# Stepwise editing of a minibinder against the RimM PRC barrel domain

Target, the PRC barrel domain of ribosome maturation factor RimM from Leptospira borgpetersenii serovar Hardjo-bovis: KDEFYVRDLIGLQAIDEFGKSLNWKLTDIQDNPAHPILVFSKSEEEEILIPFLHVFVGELNLEKKTIVLIQPELWN

Starting design, a 75-residue minibinder: SAEQEETLRFMRIYLAPQADEDDPILAEVRALIARVEAASGAERSRLFRALTRLLHRAMRILRRKRRRRRRRRRQ

Co-folded model of the target and the binder:
Amino acid sequence: KDEFYVRDLIGLQAIDEFGKSLNWKLTDIQDNPAHPILVFSKSEEEEILIPFLHVFVGELNLEKKTIVLIQPELWN
Amino acid sequence: SAEQEETLRFMRIYLAPQADEDDPILAEVRALIARVEAASGAERSRLFRALTRLLHRAMRILRRKRRRRRRRRRQ
Repeated sequence: KDEFYVRDLIGLQAIDEFGKSLNWKLTDIQDNPAHPILVFSKSEEEEILIPFLHVFVGELNLEKKTIVLIQPELWN
Repeated sequence: SAEQEETLRFMRIYLAPQADEDDPILAEVRALIARVEAASGAERSRLFRALTRLLHRAMRILRRKRRRRRRRRRQ
């Protein structure tokens, strides 16, 4: 697979496994020694922190600017 | 599996050191990690699913703490 810079991922739109937009936008990625944490903006004052792990994150599509989240209702 | 190992690594390295000793959910994370690491076969799979559900709750706690810090900084 192609290698991507972290900044190229900012702005991706979160969608569910059926393709429906969650209206969450990736605004930051917090690096750490284990795995990055994806920071999505749900509203101006509310953020969602999702570890970048295969149990939570599905397909990433840079052409469509989307990222699939698995069982995203659990993050509300 | 590879998904289990990456998740366990994240919990050991990122979550466990963040645990507030007074937070019962983060204390439960440490205990469940140890149980998953000691288990095999079907028991490990069952415990791992429980750990994944606990991880959702743990991240919500960290989200609330981060929101509280931002509010204080924006005085």

The starting design meets the target with helices 1 and 3. Helix 1 lies against the target loop running from N32 to H35 and reaches target L53 and H54. Helix 3 covers a hydrophobic surface that includes target L49, F56, L74 and W75, then places arginines beside target E47. Both helices contact target I37 and P51.

All structures and outcomes described here are computed predictions, not experimental measurements. Each mutant is made from, and compared with, the current lead, meaning the best design so far. Residues belong to the binder unless marked as the target's.

## 1. T52→I

T52, in helix 3, rests against target F56. With T52→I, the predicted hold of the binder on the target tightens. I52 keeps the same partner, and R66 gains a contact with target L49. A larger, wholly nonpolar side chain probably suits the aromatic ring better than threonine does. This mutant becomes the current lead.

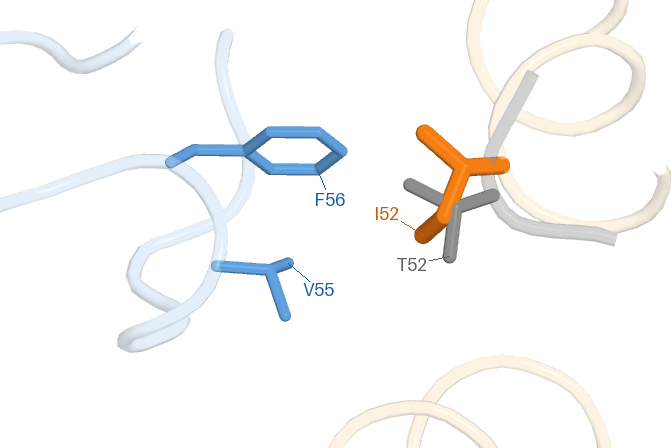
T52→I beside target V55 and F56, with the old side chain gray, the new one orange and target residues blue. Only one of the repeated predictions is pictured each time, with dashes for its possible hydrogen bonds; the text counts only contacts that most of the models share.

## 2. E6→Y

E6, in helix 1, contacts target H35, L53 and H54, and hydrogen-bonds to both the side chain and backbone of the last. The mutant's predicted affinity is far lower than that of the current lead. No reliable binding pose emerges. Tyrosine presumably cannot reproduce the carboxylate's hydrogen bonds, and E6 stays.

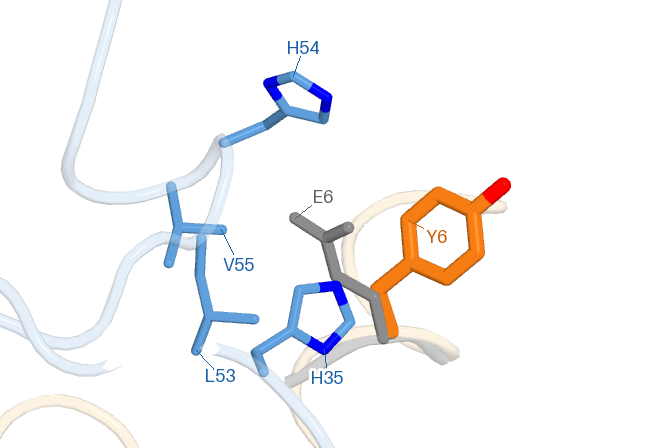
E6→Y with target H35, L53, H54 and V55.

## 3. I13→V/H56→Y/R63→Q

I13, in helix 1, touches target P33 and A34. In helix 3, H56 sits against target F56, L74 and W75, while R63 contacts target E47 and L49 and hydrogen-bonds to the former's backbone. The prediction for this combination is that binding is down. All three replacements keep those partners, and R60 adds a hydrogen bond to the backbone of target W75. The contacts do not explain the decline or single out an edit, and none is kept.

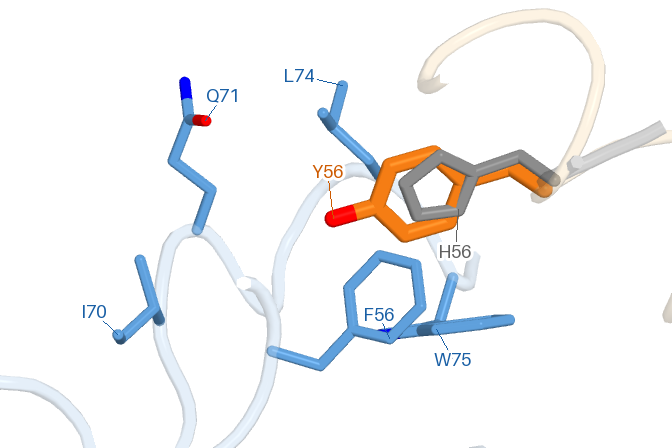
H56→Y with target F56, I70, Q71, L74 and W75.

## 4. R60→N

R60, in helix 3, hydrogen-bonds to the backbone of target L74. The edit compromises predicted affinity. N60 only grazes target L74, W75 and N76, which suggests that it is too short to make the bond. New contacts, from I52 to target V55 and from R63 to the backbone of target N76, apparently do not compensate. R60 is retained.

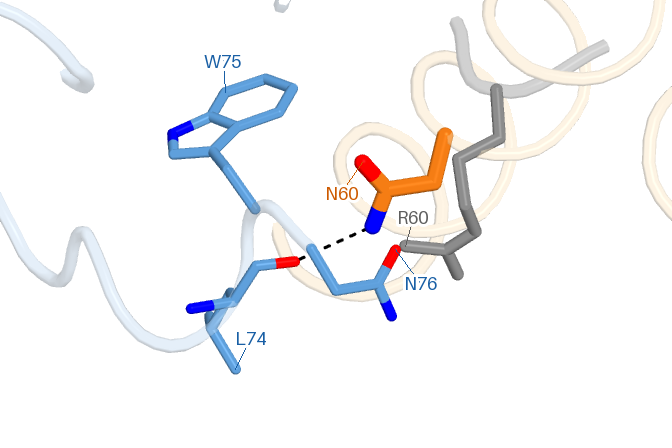
R60→N with target L74, W75 and N76.

## 5. R63→Q

R63, which lies along target E47 and L49, now changes alone. The modelled grip of this mutant loosens. Q63 preserves the backbone hydrogen bond to target E47 and the contact with target L49, but no longer lies against the glutamate, and R66 loses touch with target L49. Arginine's length and positive charge probably both help beside an acidic residue, and it stays.

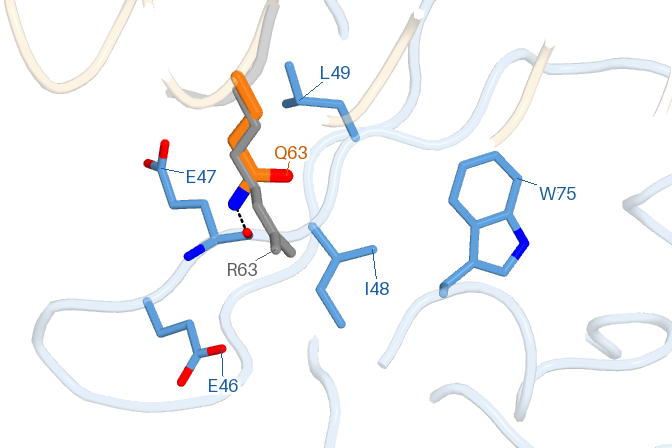
R63→Q with target E46, E47, I48, L49 and W75.

## 6. R66→K

R66, farther along helix 3, forms a salt bridge with target E47 and leans on target L49. With R66→K, the binder is predicted to bind less tightly. K66 loses the salt bridge and merely brushes target Q30 and L49. Charge alone seems insufficient without the reach of arginine's broad guanidinium group. The edit is dropped.

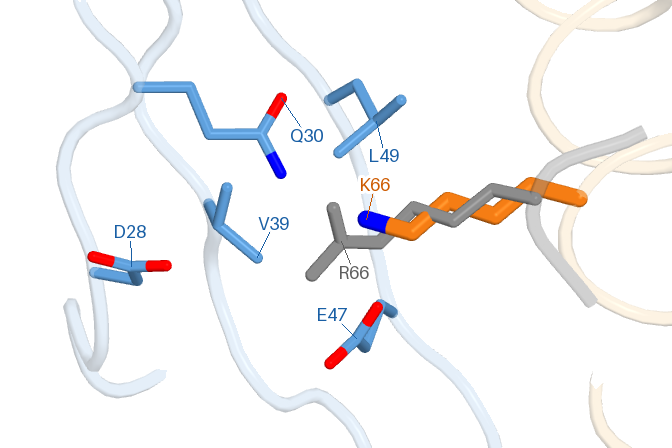
R66→K with target D28, Q30, V39, E47 and L49.

## 7. E6→V

Valine replaces the glutamate that touches target H35 and L53 and hydrogen-bonds to target H54. With E6→V, the computed hold on the target loosens sharply, and the binder cannot be placed with confidence. A small nonpolar residue thus fares like a large aromatic one, pointing to the lost carboxylate more than to size. The current lead stands.

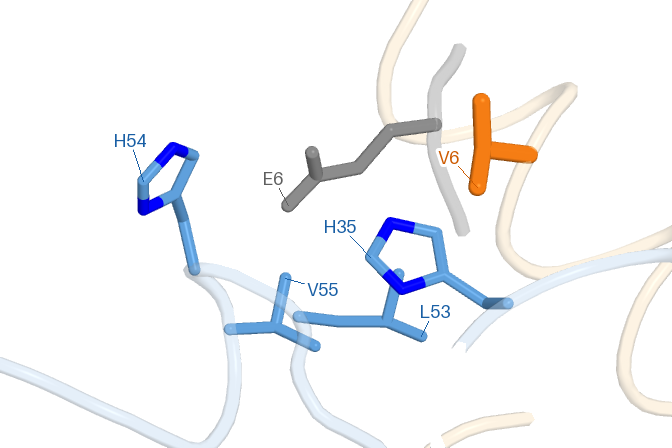
E6→V with target H35, L53, H54 and V55.

## 8. L55→E/R63→W/R66→K

In helix 3, L55 rests on target F56, while R63 and R66 both engage target E47 and L49. The mutant's expected affinity is far lower than the current lead's, and its pose is uncertain. A charge beside an aromatic ring and the loss of two arginines could each contribute. R66→K is already unfavorable alone, but the shares of the three edits cannot be separated. All are discarded.

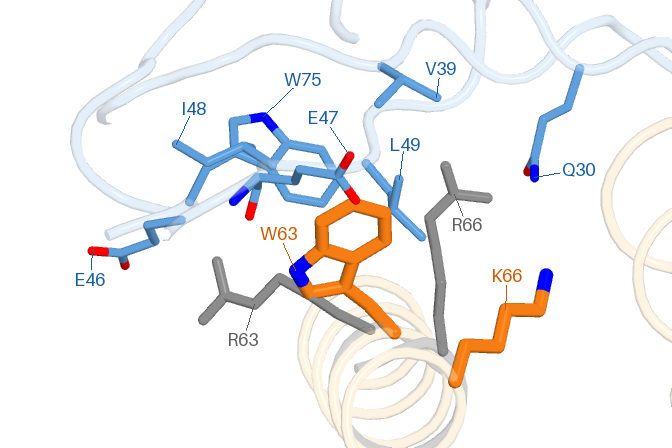
R63→W and R66→K, with the mutant laid onto the earlier design's pose, near target Q30, V39, E47, L49 and W75.

## 9. H56→F

Binder H56 nestles among target F56, L74 and W75. The call for H56→F is that predicted binding is down. Phenylalanine touches the same residues, so the contacts offer no explanation. Histidine's smaller, polar ring may fit better, which would also agree with the tyrosine-bearing mutant 3. H56 remains.

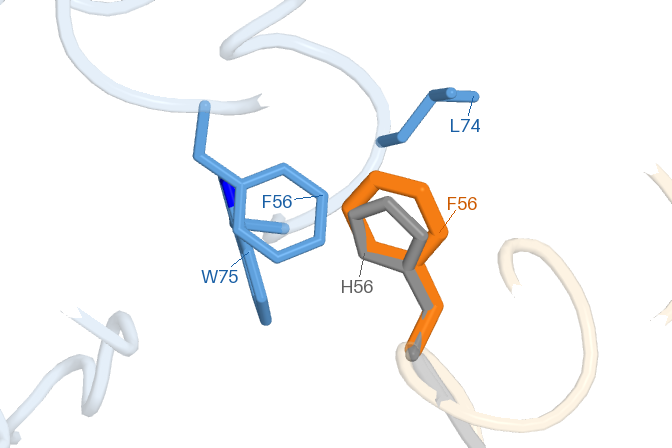
Binder H56→F with target F56, L74 and W75.

## 10. R9→W/F10→K/M59→Y

In helix 1, R9 hydrogen-bonds to the backbone of target P33 and A34, and F10 covers target H35, I37, P51 and L53. M59, in helix 3, contacts target I37, L49, P51 and W75. Together these edits compromise modelled affinity.

Y59 keeps methionine's partners, but W9 makes no lasting contact and K10 reaches only target L53. E6 and T7 both lose target L53, and E6 also loses its bond to the backbone of target H54, although Y14 gains target H35. Poorer seating of helix 1 is a plausible cause, with no single edit isolated. None is carried forward.

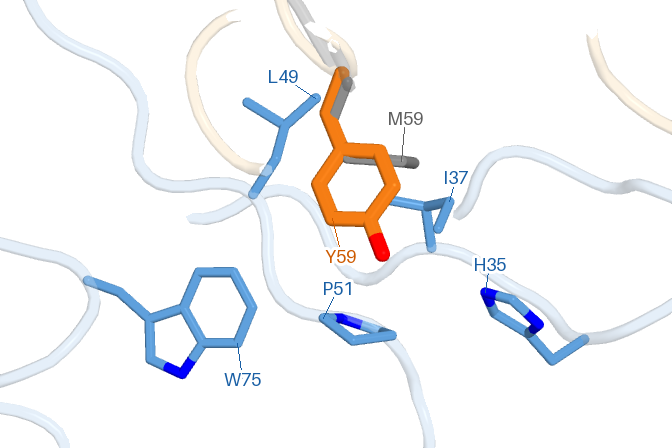
M59→Y, with the old binder laid onto the new pose, beside target H35, I37, L49, P51 and W75.

## 11. L55→R

L55, the leucine against target F56, now changes alone. The mutant's predicted grip loosens greatly, and no dependable pose is found. Both mutants that put a charge here lose a defined pose, suggesting that this spot needs a nonpolar side chain. L55 is kept.

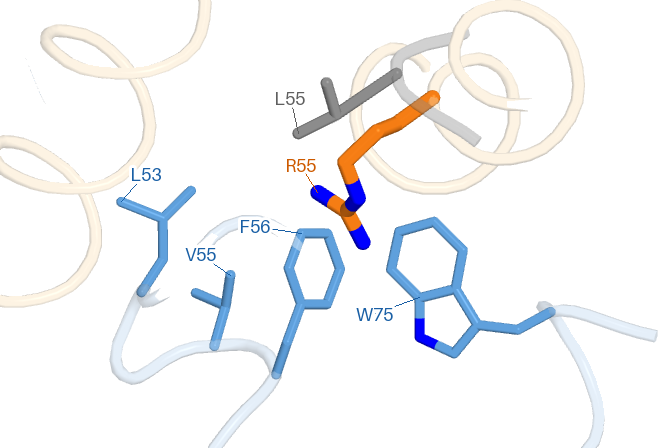
L55→R, with the mutant laid onto the earlier design's pose, near target L53, V55, F56 and W75.

## 12. F48→Q

F48, in helix 3, touches target V55 in the starting design but has no persistent target contact in the current lead. With F48→Q, the binder is expected to bind far less tightly. Q48 likewise has no stable partner on the target, and T7 loses target L53. These contacts hardly account for so large a drop; the ring may instead brace the binder's own helices. The edit is set aside.

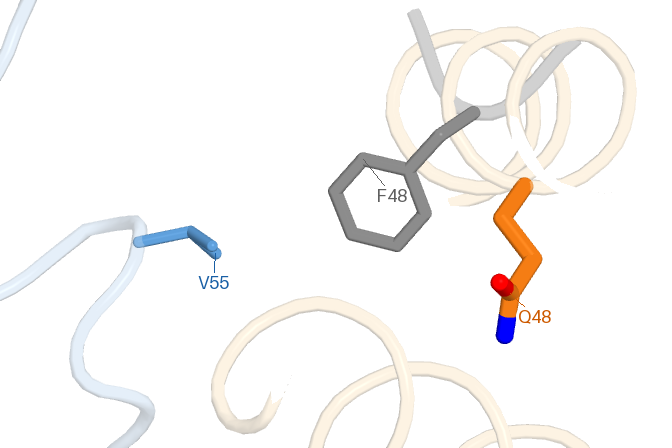
F48→Q with target V55.

## 13. F48→K

The same phenylalanine, lacking a regular target partner, becomes lysine. With F48→K, the predicted hold loosens markedly, and the binder's placement is unresolved. Two polar replacements now support a structural role for this hydrophobic residue, though that remains an inference. F48 stays.

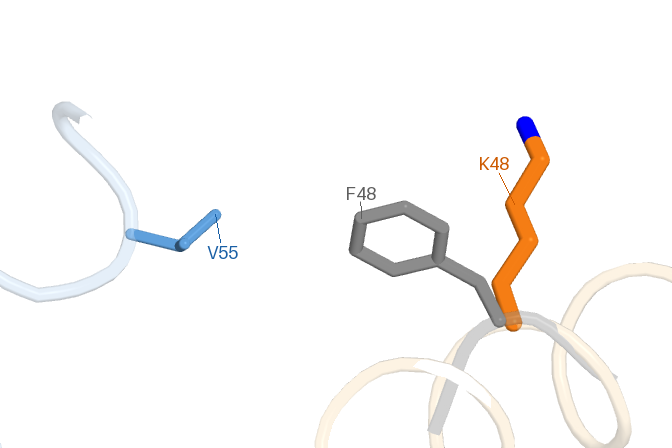
F48→K, with the mutant laid onto the earlier design's pose, near target V55.

## 14. E3→D

E3, near the start of helix 1, lies against target H54 and V55. The mutant's computed affinity is higher than the current lead's. D3 only skims those residues, so added contact does not explain the gain. A shorter acid may be easier to accommodate here, or may stabilize the helix's first turn. E3→D joins T52→I in the current lead.

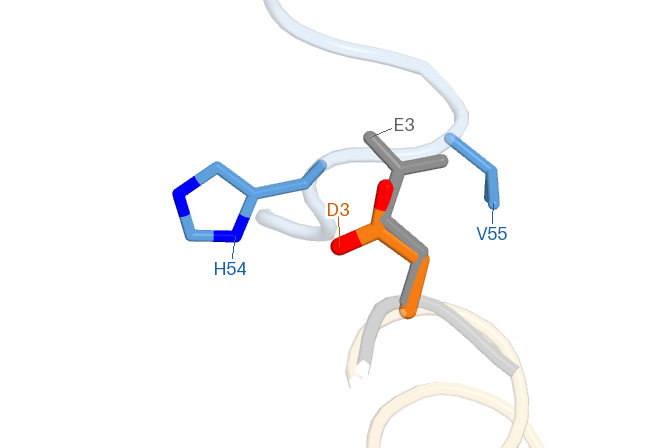
E3→D with target H54 and V55.

## 15. L62→M

L62, in helix 3, makes only glancing contact with target L49. The prediction for L62→M is that binding is up. M62 is similarly peripheral, and the contacts leave the gain unexplained. Flexible, unbranched methionine may settle more easily at the edge of the interface. The edit is carried forward.

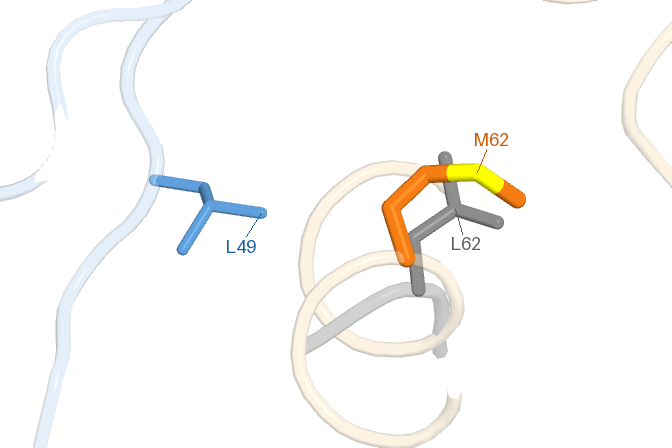
L62→M with target L49.

## 16. T7→V/Y14→W/S40→T

In helix 1, T7 touches target L53, and Y14 touches target N32 and I37. S40 lies in a loop without sustained target contact. Together these edits boost predicted affinity.

The pose shifts: V7 now meets target F56, W14 retains only target N32, and T40 still has no regular partner. D3 gains target V55, F10 gains target A34, and P17 gains target P33. E6 gives up target H35 and L53 and its bond to the backbone of target H54. The benefit may come from this overall reseating, and cannot be assigned to one edit. All three enter the current lead.

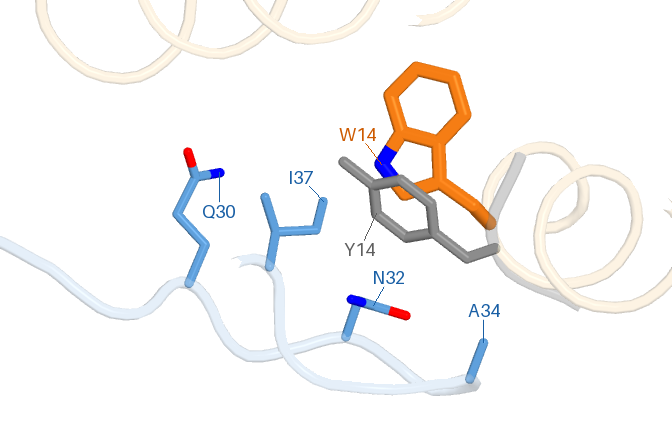
Y14→W with target Q30, N32, A34 and I37.

## 17. R60→Q

In the shifted pose, R60 hydrogen-bonds to the backbone of target E47 and rests on target L49. The mutant's modelled grip neither tightens nor loosens appreciably. Q60 keeps the hydrogen bond but loses the leucine contact. Reaching the target backbone may matter more here than charge, consistent with the shorter asparagine's result in the earlier pose. The current lead keeps R60.

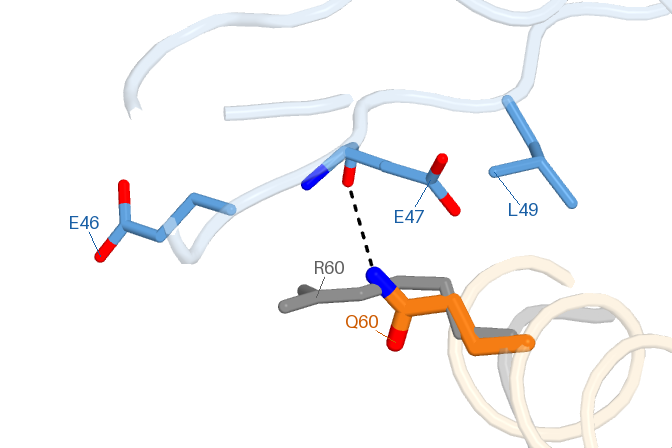
R60→Q with target E46, E47 and L49.

## The resulting design

Mutant 16 is the best overall, carrying E3→D/T7→V/Y14→W/S40→T/T52→I/L62→M. It is predicted to bind far better than the starting design, and its interface is modelled with confidence.

Final sequence: SADQEEVLRFMRIWLAPQADEDDPILAEVRALIARVEAATGAERSRLFRALIRLLHRAMRIMRRKRRRRRRRRRQ

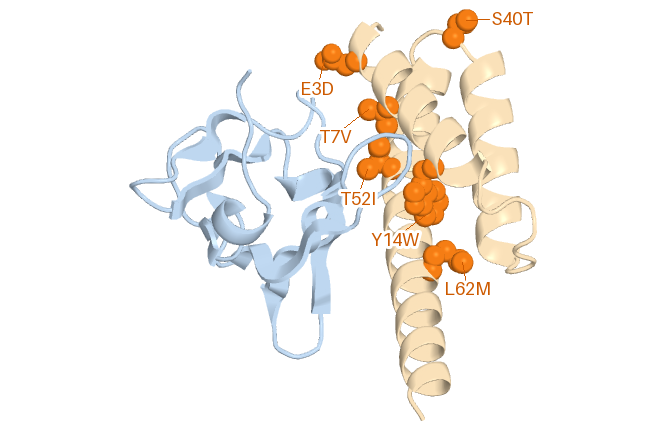
The whole final complex, with the target pale blue, the binder pale orange and side chains that differ from the start as orange spheres.

## What this target wants from a binder

The predictions favor a hydrophobic center. In the final pose, F10 and M59 share target I37 and P51, I52 meets target L74 and W75, and V7 meets target F56. Alongside, I13, W14 and P17 supply largely nonpolar surfaces to the target loop from N32 to A34.

Around this center, they favor polar side chains with suitable reach. Histidine is preferred at position 56, where it ends up hydrogen-bonding to the backbone of target L49 and W75. Position 60 accepts arginine or glutamine, either of which reaches the backbone of target E47. Arginines suit the acidic edge: R63 forms salt bridges with target D28 and E47, and R67 pairs with target E47 as R66 does before the shift.

The predictions disfavor polar replacements for F48, charge at position 55, and tyrosine or valine in place of E6 most strongly. Phenylalanine at 56, asparagine at 60, glutamine at 63 and lysine at 66 carry smaller penalties. All these penalties come from the earlier pose and may not transfer fully, especially for E6 and R66. Positions with little direct contact also deserve attention, since the predictions favor aspartate at 3, phenylalanine at 48 and methionine at 62.